Sequential Residue Replacement in a Nanobody Directed at a Streptococcal XRE Family Regulator

The starting design was a nanobody of 122 residues modelled against an XRE family transcriptional regulator from Streptococcus, a member of a broad class of helix-turn-helix DNA-binding proteins; the sequence used may represent one domain of it. All structures and binding outcomes described here were computed, and none was measured in the laboratory. Residues were numbered sequentially along each chain, not by an antibody scheme.

The target sequence was: MTKTAPNRIKALRKEAGLTQQALADHLGLNRQAISSWERGVNSLRVDHAEKVGQFFRVSAGYVLGLTMDKTDHGLRKR

The starting binder sequence was: QVQLAESGGGLVQAGGSLRLSCAASGRIDDFRVIGWFRQAPGKERDFVAGIFTGDGSPYYADSVKGRFTITRDNYKNTLYLQMDSLKPEDTAVYYCKGWSPSSRFSPPSYVWGQGTLVTVSS

The two are predicted to dock like this:
Amino acid sequence: MTKTAPNRIKALRKEAGLTQQALADHLGLNRQAISSWERGVNSLRVDHAEKVGQFFRVSAGYVLGLTMDKTDHGLRKR
Amino acid sequence: QVQLAESGGGLVQAGGSLRLSCAASGRIDDFRVIGWFRQAPGKERDFVAGIFTGDGSPYYADSVKGRFTITRDNYKNTLYLQMDSLKPEDTAVYYCKGWSPSSRFSPPSYVWGQGTLVTVSS
């Protein structure tokens, strides 16, 4: 099975104490989509990463595994 | 920080019932999600049941669906787990856990209770 780059959905979901079905239902998504992203079978699109990030209050980049920074720390002045 | 304290564990015969309570030292609605986990001897902590505090929607592990019911009383700041049709494999220490995401002014919060032992004899 070929996997895409890791994302943080499984870790975030388990940390919050959610089943895949509960997360999917709350976000208006299909459970199988959550499962495929966690297993690395399908790529996680930015719009879905943003939806997940809004629930967990982390950036989409963090969800995608592209940054270690969960939030914007104001690296740009103002 | 909100603290959680479980009670209601004990020894019960298979097929019996118990109700667990999780008393919060503050508002349960300060968590986004609150729920129950259990740990059998020699095993990792496993999810049992949870509830979204915003709309009260419950969700369950497959192994307990139809037998366990999670509820809450926001006036008493108490979470309950009604456990019916208990089986020996339900024997475990049961923990209450609350979770909140980060906010602009607070880091994420993960609070565990101390646990309450449930023993189901055959």
């Amino acid at each position: 099975m070929t996997k895409t780059a890791p994302n943080r959905i499984k870790a975030l979901r388990k940390e919050a104490g959610l089943t895949q079905q509960a997360l999917a239902d709350h976000l208006g998504l299909n459970r199988q989509a959550i499962s495929s992203w966690e297993r690395g079978v399908n790529s996680l699109r930015v719009d879905h990463a943003e939806k997940v990030g809004q629930f967990f209050r982390v950036s989409a980049g963090y969800v995608l595994g592209l940054t270690m920074d969960k939030t914007d720390h104001g690296l740009r002045k103002r | 920080q909100v603290q959680l304290a479980e009670s209601g564990g004990g020894l019960v015969q298979a097929g019996g019932s118990l109700r667990l309570s999780c008393a919060a030292s503050g508002r349960i609605d300060d968590f986004r999600v609150i729920g129950w986990f259990r740990q059998a001897p020699g095993k990792e902590r496993d999810f049992v049941a949870g509830i979204f505090t915003g709309d009260g929607s419950p969700y369950y592990a497959d192994s307990v669906k139809g037998r366990f019911t999670i509820t809450r009383d926001n006036y008493k700041n108490t979470l309950y787990l009604q456990m019916d049709s208990l089986k020996p494999e339900d024997t475990a220490v049961y923990y209450c856990k609350g979770w909140s995401p980060s906010s602009r002014f607070s880091p994420p919060s993960y609070v565990w209770g101390q646990g309450t032992l449930v023993t189901v004899s055959s």

The binder sat on a mixed surface of the target. Helical residues Lys14, Glu15, Ala16, Ala22, His26, Phe55 and Phe56 formed part of it, and loop residues Gly17, Leu18, Thr19, Arg57 and Val58 formed the rest. From the binder's CDR1, Arg32 lay against target Phe55 and hydrogen-bonded to its backbone, although it was also close to the like-charged Arg57, while Val33 met Leu18. In CDR2, Phe52 was buried among Leu18, Ala22, His26 and Phe55, and Tyr59 covered Gly17, Leu18 and Ala22 while hydrogen-bonding to the backbone of Gly17. In CDR3, Trp99 spanned Glu15, Ala16, Phe55 and Phe56, Lys97 hydrogen-bonded to the backbone of Glu15, Ser102 did the same to that of Arg57, Pro101 rested on Arg57, and Tyr110 rested on Glu15. Framework residues Phe37 and Phe47 touched Gly17, and Phe47 also reached Thr19.

The first mutant was W99T/S102G. Its replacements fell on the broad tryptophan contact with Glu15, Ala16, Phe55 and Phe56, and on the serine hydrogen bond to the backbone of Arg57. Predicted affinity was greatly diminished versus the incumbent, which was still the starting design. The model no longer settled on a reliable placement, so no new contacts could be read; the loss of a large aromatic surface at position 99 probably contributed.

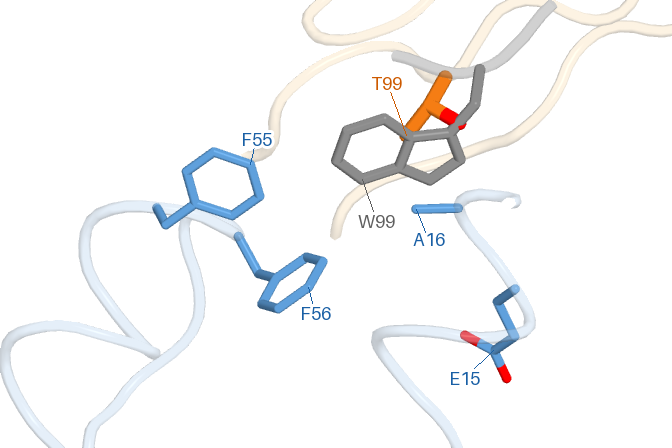
Close-up of W99T, with the old side chain in gray, the new one in orange and target residues Glu15, Ala16, Phe55 and Phe56 in blue. Only one of the repeated predictions is pictured each time, with dashes for its possible hydrogen bonds; the description keeps to bonds found in a majority of the models.

The next mutant, W99Y/Y110I, kept an aromatic ring at position 99 and replaced the tyrosine that lay against Glu15 with isoleucine. The pair pushed predicted binding nowhere, and the starting design remained the incumbent. Tyr99 kept Glu15 and Ala16 but lost both phenylalanines, whereas Ile110 still met Glu15. The retained ring may have preserved enough of the contact.

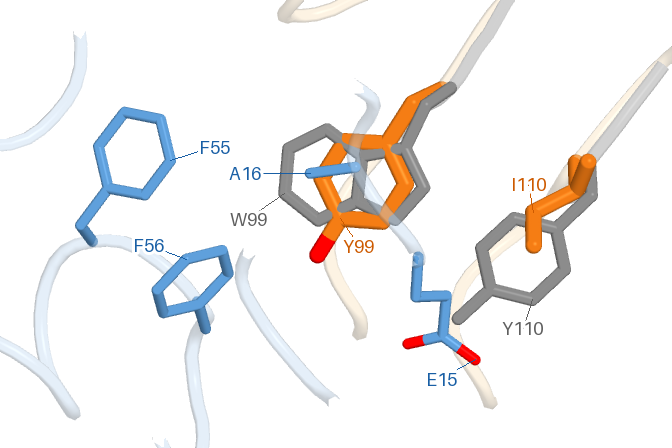
Close-up of W99Y and Y110I beside target residues Glu15, Ala16, Phe55 and Phe56.

R32V/S102P altered two residues near target Arg57. Arg32 touched Phe55 and bonded to its backbone, and Ser102 bonded to the backbone of Arg57. The mutant was probably a better binder, by a plain margin, and both replacements were carried forward. Val32 still met Phe55, and Pro102 only brushed Phe56 and Arg57. Two hydrogen bonds were thus given up, but so was the proximity of two positive charges, which may explain part of the gain; the two replacements were not separated.

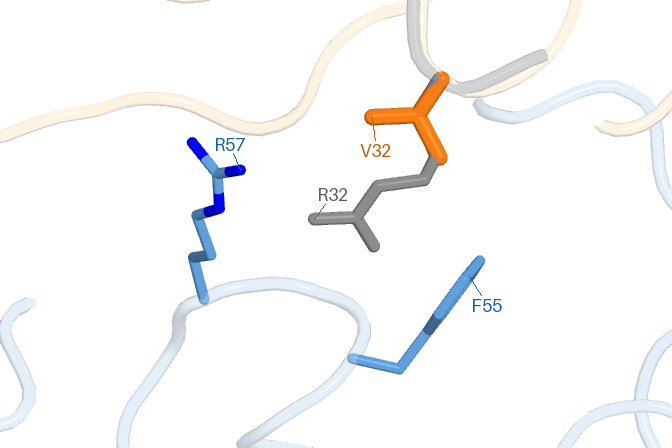
Close-up of R32V beside target residues Phe55 and Arg57.

D29S/P108S changed a CDR1 aspartate and a CDR3 proline, neither of which had a steady contact with the target. Predicted binding went up plainly, and both replacements joined the incumbent. Ser29 remained without a steady contact, while Ser108 came into marginal reach of Glu15 and Lys70. A small polar residue would suit those charged neighbours, but so slight a contact did not fully account for the gain.

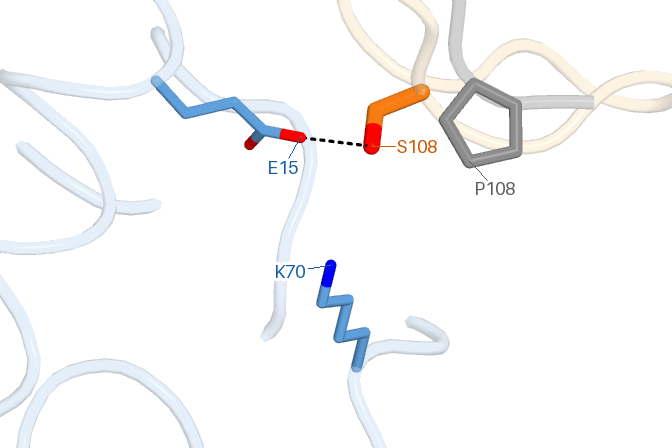
Close-up of P108S beside target residues Glu15 and Lys70.

V32I/F52V exchanged one aliphatic residue for a larger one against Phe55, and trimmed the phenylalanine held among Leu18, Ala22, His26 and Phe55. In predicted binding, the advantage lay plainly with the incumbent. Ile32 kept Phe55, but Val52 reached only His26 and Phe55, and Trp99 lost its own contact with Phe55. New contacts from Val33 to Ala16 and from Pro102 to Val58 did not compensate. Valine was probably too small to fill the space left by the ring.

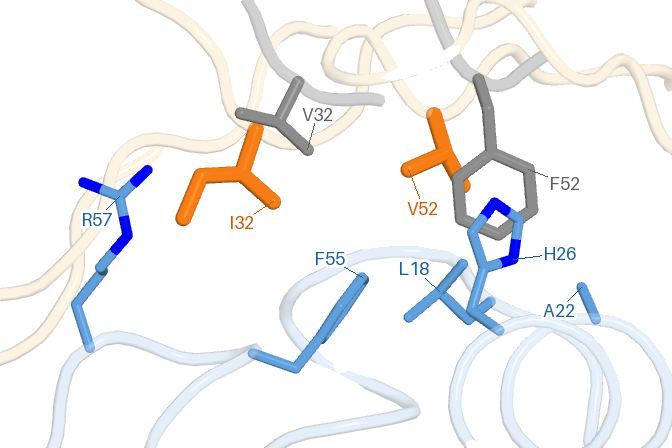
Close-up of F52V and V32I beside target residues Leu18, Ala22, His26, Phe55 and Arg57.

F52S/Y110H placed serine in the same largely apolar site and histidine where Tyr110 had rested on Glu15. Adding the pair was expected to make binding much weaker. The predicted arrangement was too uncertain to assign contacts, though a small polar side chain would be a poor substitute for Phe52.

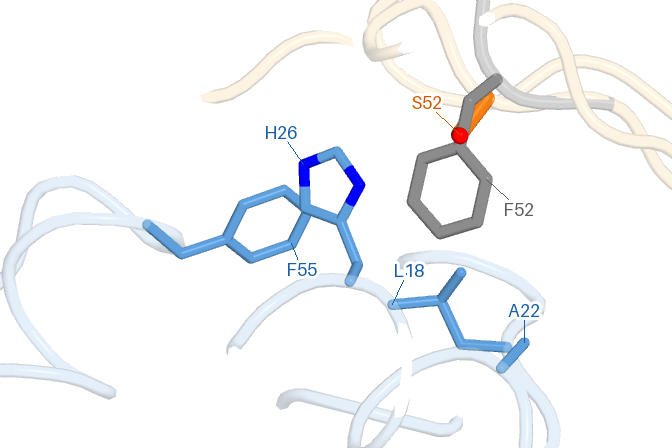
Close-up of F52S, laid onto the earlier design's pose, beside target residues Leu18, Ala22, His26 and Phe55.

W99Y/R104P returned tyrosine to position 99, now in the improved background, and replaced an arginine that lay only at the margin of Leu75. Predicted affinity was greatly diminished versus the incumbent. No dependable interface was modelled. Since W99Y had been tolerated earlier in other company, the contacts could not show whether the proline, the tyrosine or their combination was responsible.

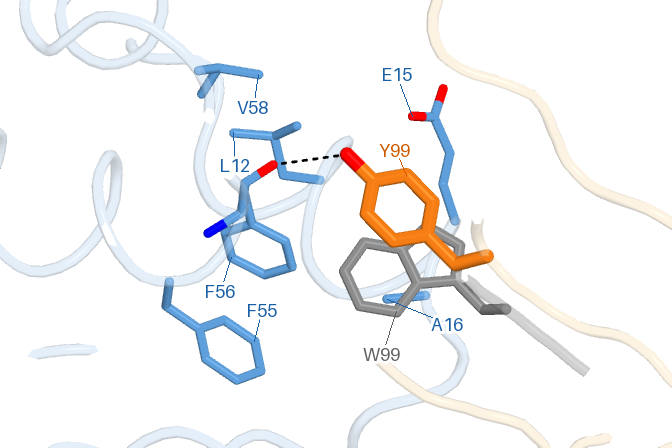
Close-up of W99Y beside target residues Leu12, Glu15, Ala16, Phe55, Phe56 and Val58.

F52K/K97W put a charged chain in place of Phe52 and an aromatic one in place of Lys97, whose side chain had bonded to the backbone of Glu15. The pair pushed predicted binding sharply downward. Again the model gave no trustworthy placement. A positive charge probably fitted poorly between Leu18, Ala22 and Phe55, but the contribution of K97W was not isolated.

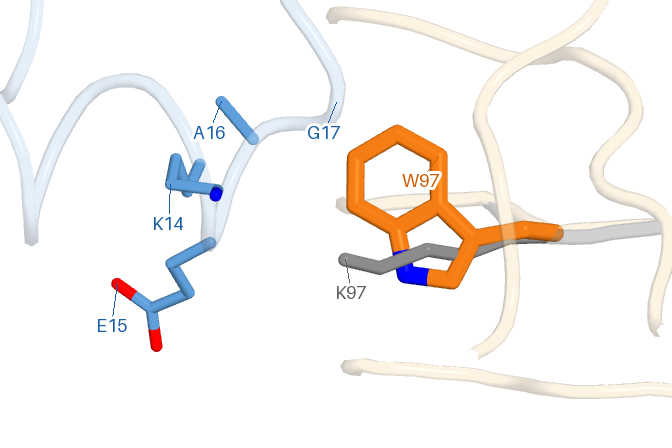
Close-up of K97W, laid onto the earlier design's pose, beside target residues Lys14, Glu15, Ala16 and Gly17.

V33L/S108E enlarged the CDR1 valine that met Leu18 and gave an acidic side chain to the position bordering Glu15 and Lys70. The mutant was probably a much worse binder. Its interface could not be resolved with confidence; a second negative charge near Glu15 may have been unfavourable, but the effect of the larger leucine remained unknown.

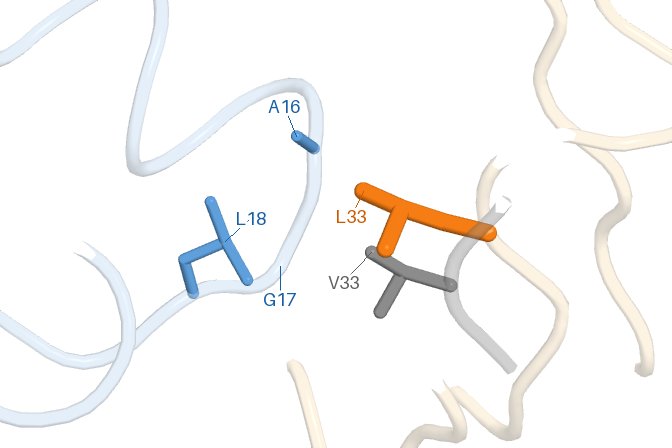
Close-up of V33L beside target residues Ala16, Gly17 and Leu18.

V32R/W99Y restored the original arginine beside Phe55 and again exchanged the tryptophan for tyrosine. Predicted binding went down steeply. Arg32 recovered its hydrogen bond to the backbone of Phe55, but also its closeness to Arg57. Tyr99 kept Ala16 and Phe56 while losing Glu15 and Phe55, and Tyr59 lost Thr19. Renewed like-charge repulsion and a smaller aromatic surface were both plausible causes.

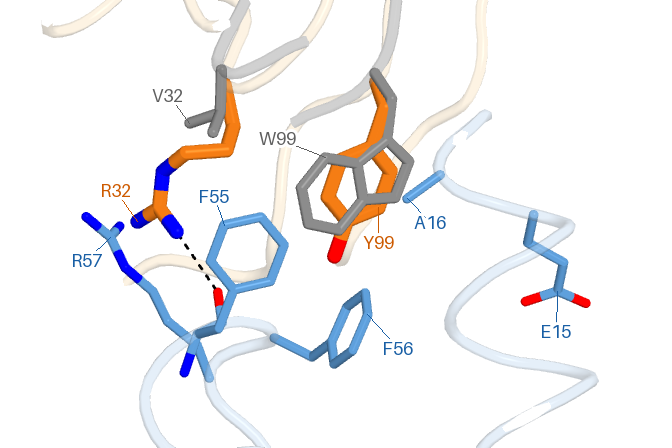
Close-up of W99Y and V32R beside target residues Glu15, Ala16, Phe55, Phe56 and Arg57.

Y59F/K97P affected two side chains that bonded to the target's backbone, Tyr59 at Gly17 and Lys97 at Glu15. Tyr59 also covered Gly17, Leu18, Thr19 and Ala22. In predicted binding, the advantage lay heavily with the incumbent. No firm placement emerged. Neither new side chain could form the hydrogen bond of its predecessor, which offered a likely reason.

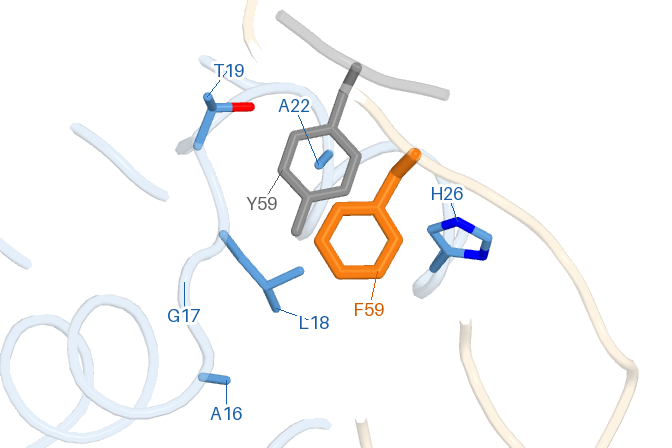
Close-up of Y59F beside target residues Ala16, Gly17, Leu18, Thr19, Ala22 and His26.

I34T/F52I changed a CDR1 residue without a steady target contact and put a branched aliphatic chain in the Phe52 site. Adding the pair was expected to make binding no different, and the incumbent was kept. Ile52 held Leu18, His26 and Phe55 but released Ala22. Val33 gained Ala16, and Asp55 of the binder gained a contact and a hydrogen bond with His26, which may have offset the loss.

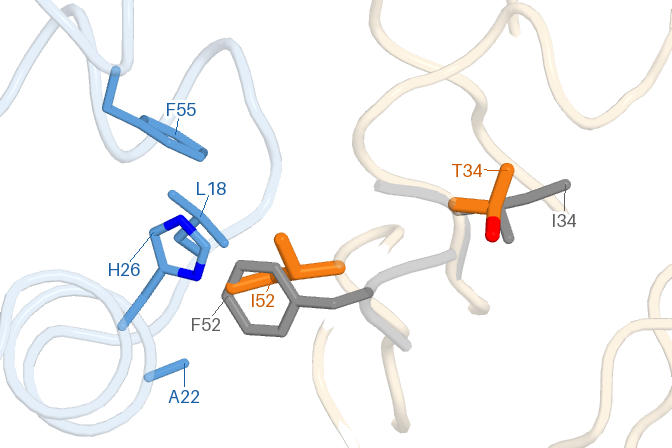
Close-up of F52I and I34T beside target residues Leu18, Ala22, His26 and Phe55.

S108A/Y110N removed the hydroxyl that bordered Glu15 and Lys70, and replaced the tyrosine resting on Glu15 with a smaller polar residue. Predicted affinity was retained from the incumbent, which stood unchanged. Ala108 had no steady contact, whereas Asn110 hydrogen-bonded to Glu15. Phe47 gained Gly17 and Pro101 gained Phe56, while Tyr59 lost Thr19. The new polar contact perhaps balanced what was removed.

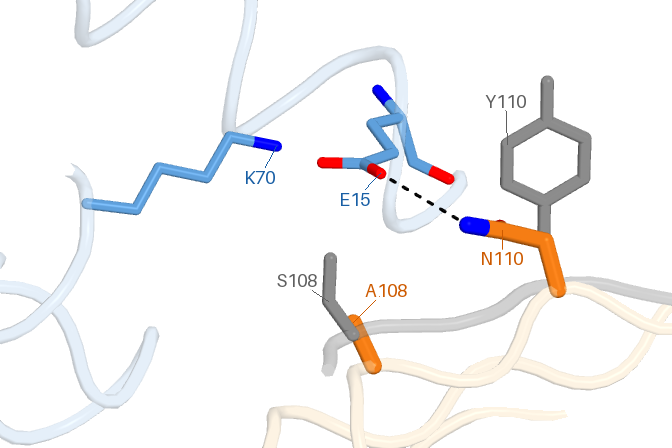
Close-up of Y110N and S108A beside target residues Glu15 and Lys70.

K97R/Y110V kept a positive charge at the position bonded to the backbone of Glu15, and put a small apolar residue where Tyr110 had touched the Glu15 side of the site. The pair pushed predicted binding plainly upward, and both replacements were carried forward. Arg97 preserved the hydrogen bond, Val110 made only marginal contact with Glu15, and Trp99 gained a hydrogen bond to that glutamate, although Tyr59 lost Thr19. The added bond from Trp99 may have helped, but the two replacements were not tested apart.

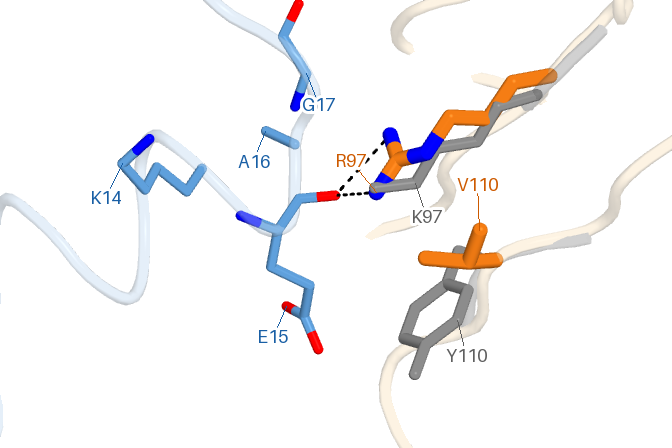
Close-up of K97R and Y110V beside target residues Lys14, Glu15, Ala16 and Gly17.

Y59L/S108T replaced the tyrosine that met Leu18 and Ala22 and bonded to the backbone of Gly17, together with Ser108, which by then hydrogen-bonded to Glu15. The mutant was probably a much worse binder. The binder shifted on the target: Leu59 kept only Ala22, and Thr108 had no steady contact. Val33 lost Leu18, Phe47 lost Thr19 and Phe52 lost Ala22. New contacts with Arg57, namely hydrogen bonds from the backbone of Ser29 and from Thr53 and packing by Val32, did not make up the difference. Leucine could not supply the hydrogen bond of Tyr59, a probable part of the loss.

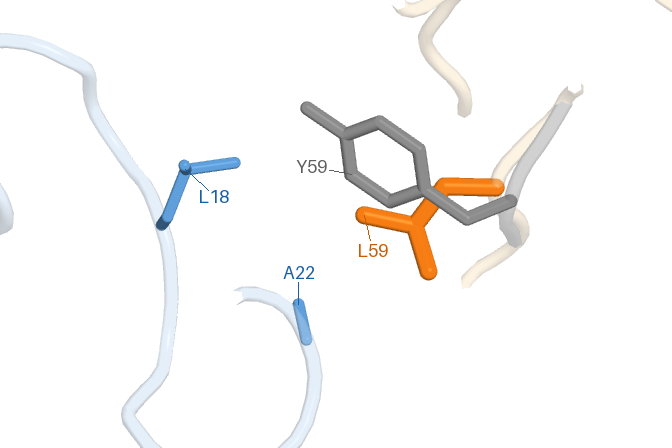
Close-up of Y59L, with the old binder laid onto the new pose, beside target residues Leu18 and Ala22.

F52I/P101L repeated the isoleucine replacement in the newer background and exchanged the proline resting on Arg57 for leucine. Predicted binding went down plainly. Ile52 kept Leu18 and His26 but lost Ala22 and Phe55, while Leu101 met both Phe56 and Arg57. Trp99 lost its hydrogen bond to Glu15 and its contact with Phe55, despite gains by Val33 at Ala16, Asp55 at His26 and Tyr59 at Thr19. The smaller, non-aromatic residue probably supported the site less well, though P101L may have contributed.

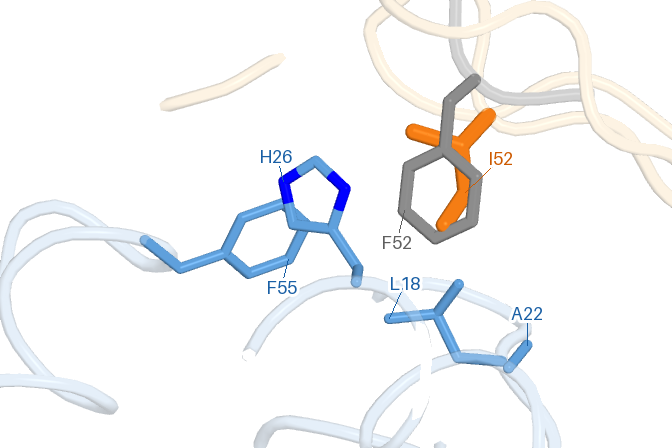
Close-up of F52I beside target residues Leu18, Ala22, His26 and Phe55.

The best design overall was therefore the incumbent carrying D29S/R32V/K97R/S102P/P108S/Y110V, predicted to bind far better than the starting design.

The final binder sequence was: QVQLAESGGGLVQAGGSLRLSCAASGRISDFVVIGWFRQAPGKERDFVAGIFTGDGSPYYADSVKGRFTITRDNYKNTLYLQMDSLKPEDTAVYYCRGWSPPSRFSPSSVVWGQGTLVTVSS

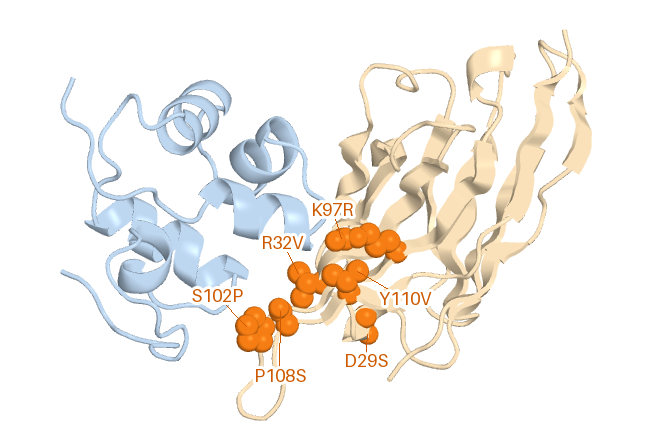
The whole final complex, with the target in pale blue, the binder in pale orange and the side chains that differ from the start shown as orange spheres.

Taken together, the predictions favored a binder with a large aromatic core on this target. Position 52 called for phenylalanine among Leu18, Ala22, His26 and Phe55; isoleucine was tolerated once but not in the later pair, and mutants with valine, serine or lysine there all fared worse. Position 99 favored tryptophan across Glu15, Ala16, Phe55 and Phe56. Tyrosine held level only in the starting background, and the threonine mutant fared far worse. Tyrosine at position 59 appeared important for both its ring and its hydrogen bond to Gly17, although its replacements were always tested in pairs.

Around this core, position 97 favored a long, positively charged side chain able to bond to the backbone of Glu15, with lysine and arginine both serviceable. Position 32 favored a small apolar residue against Phe55, and a positive charge near Arg57 was best avoided. Valine at 33 and proline at 101 were the safer choices on limited evidence, as was proline at 102. Serine suited position 108 beside Glu15, where alanine was tolerated but the glutamate and threonine mutants failed in company with other changes. Position 110 was more permissive, accepting isoleucine, asparagine and valine. The predictions thus favored preserving the aromatic core and the backbone hydrogen bonds first, and varying the edge of CDR3 afterwards.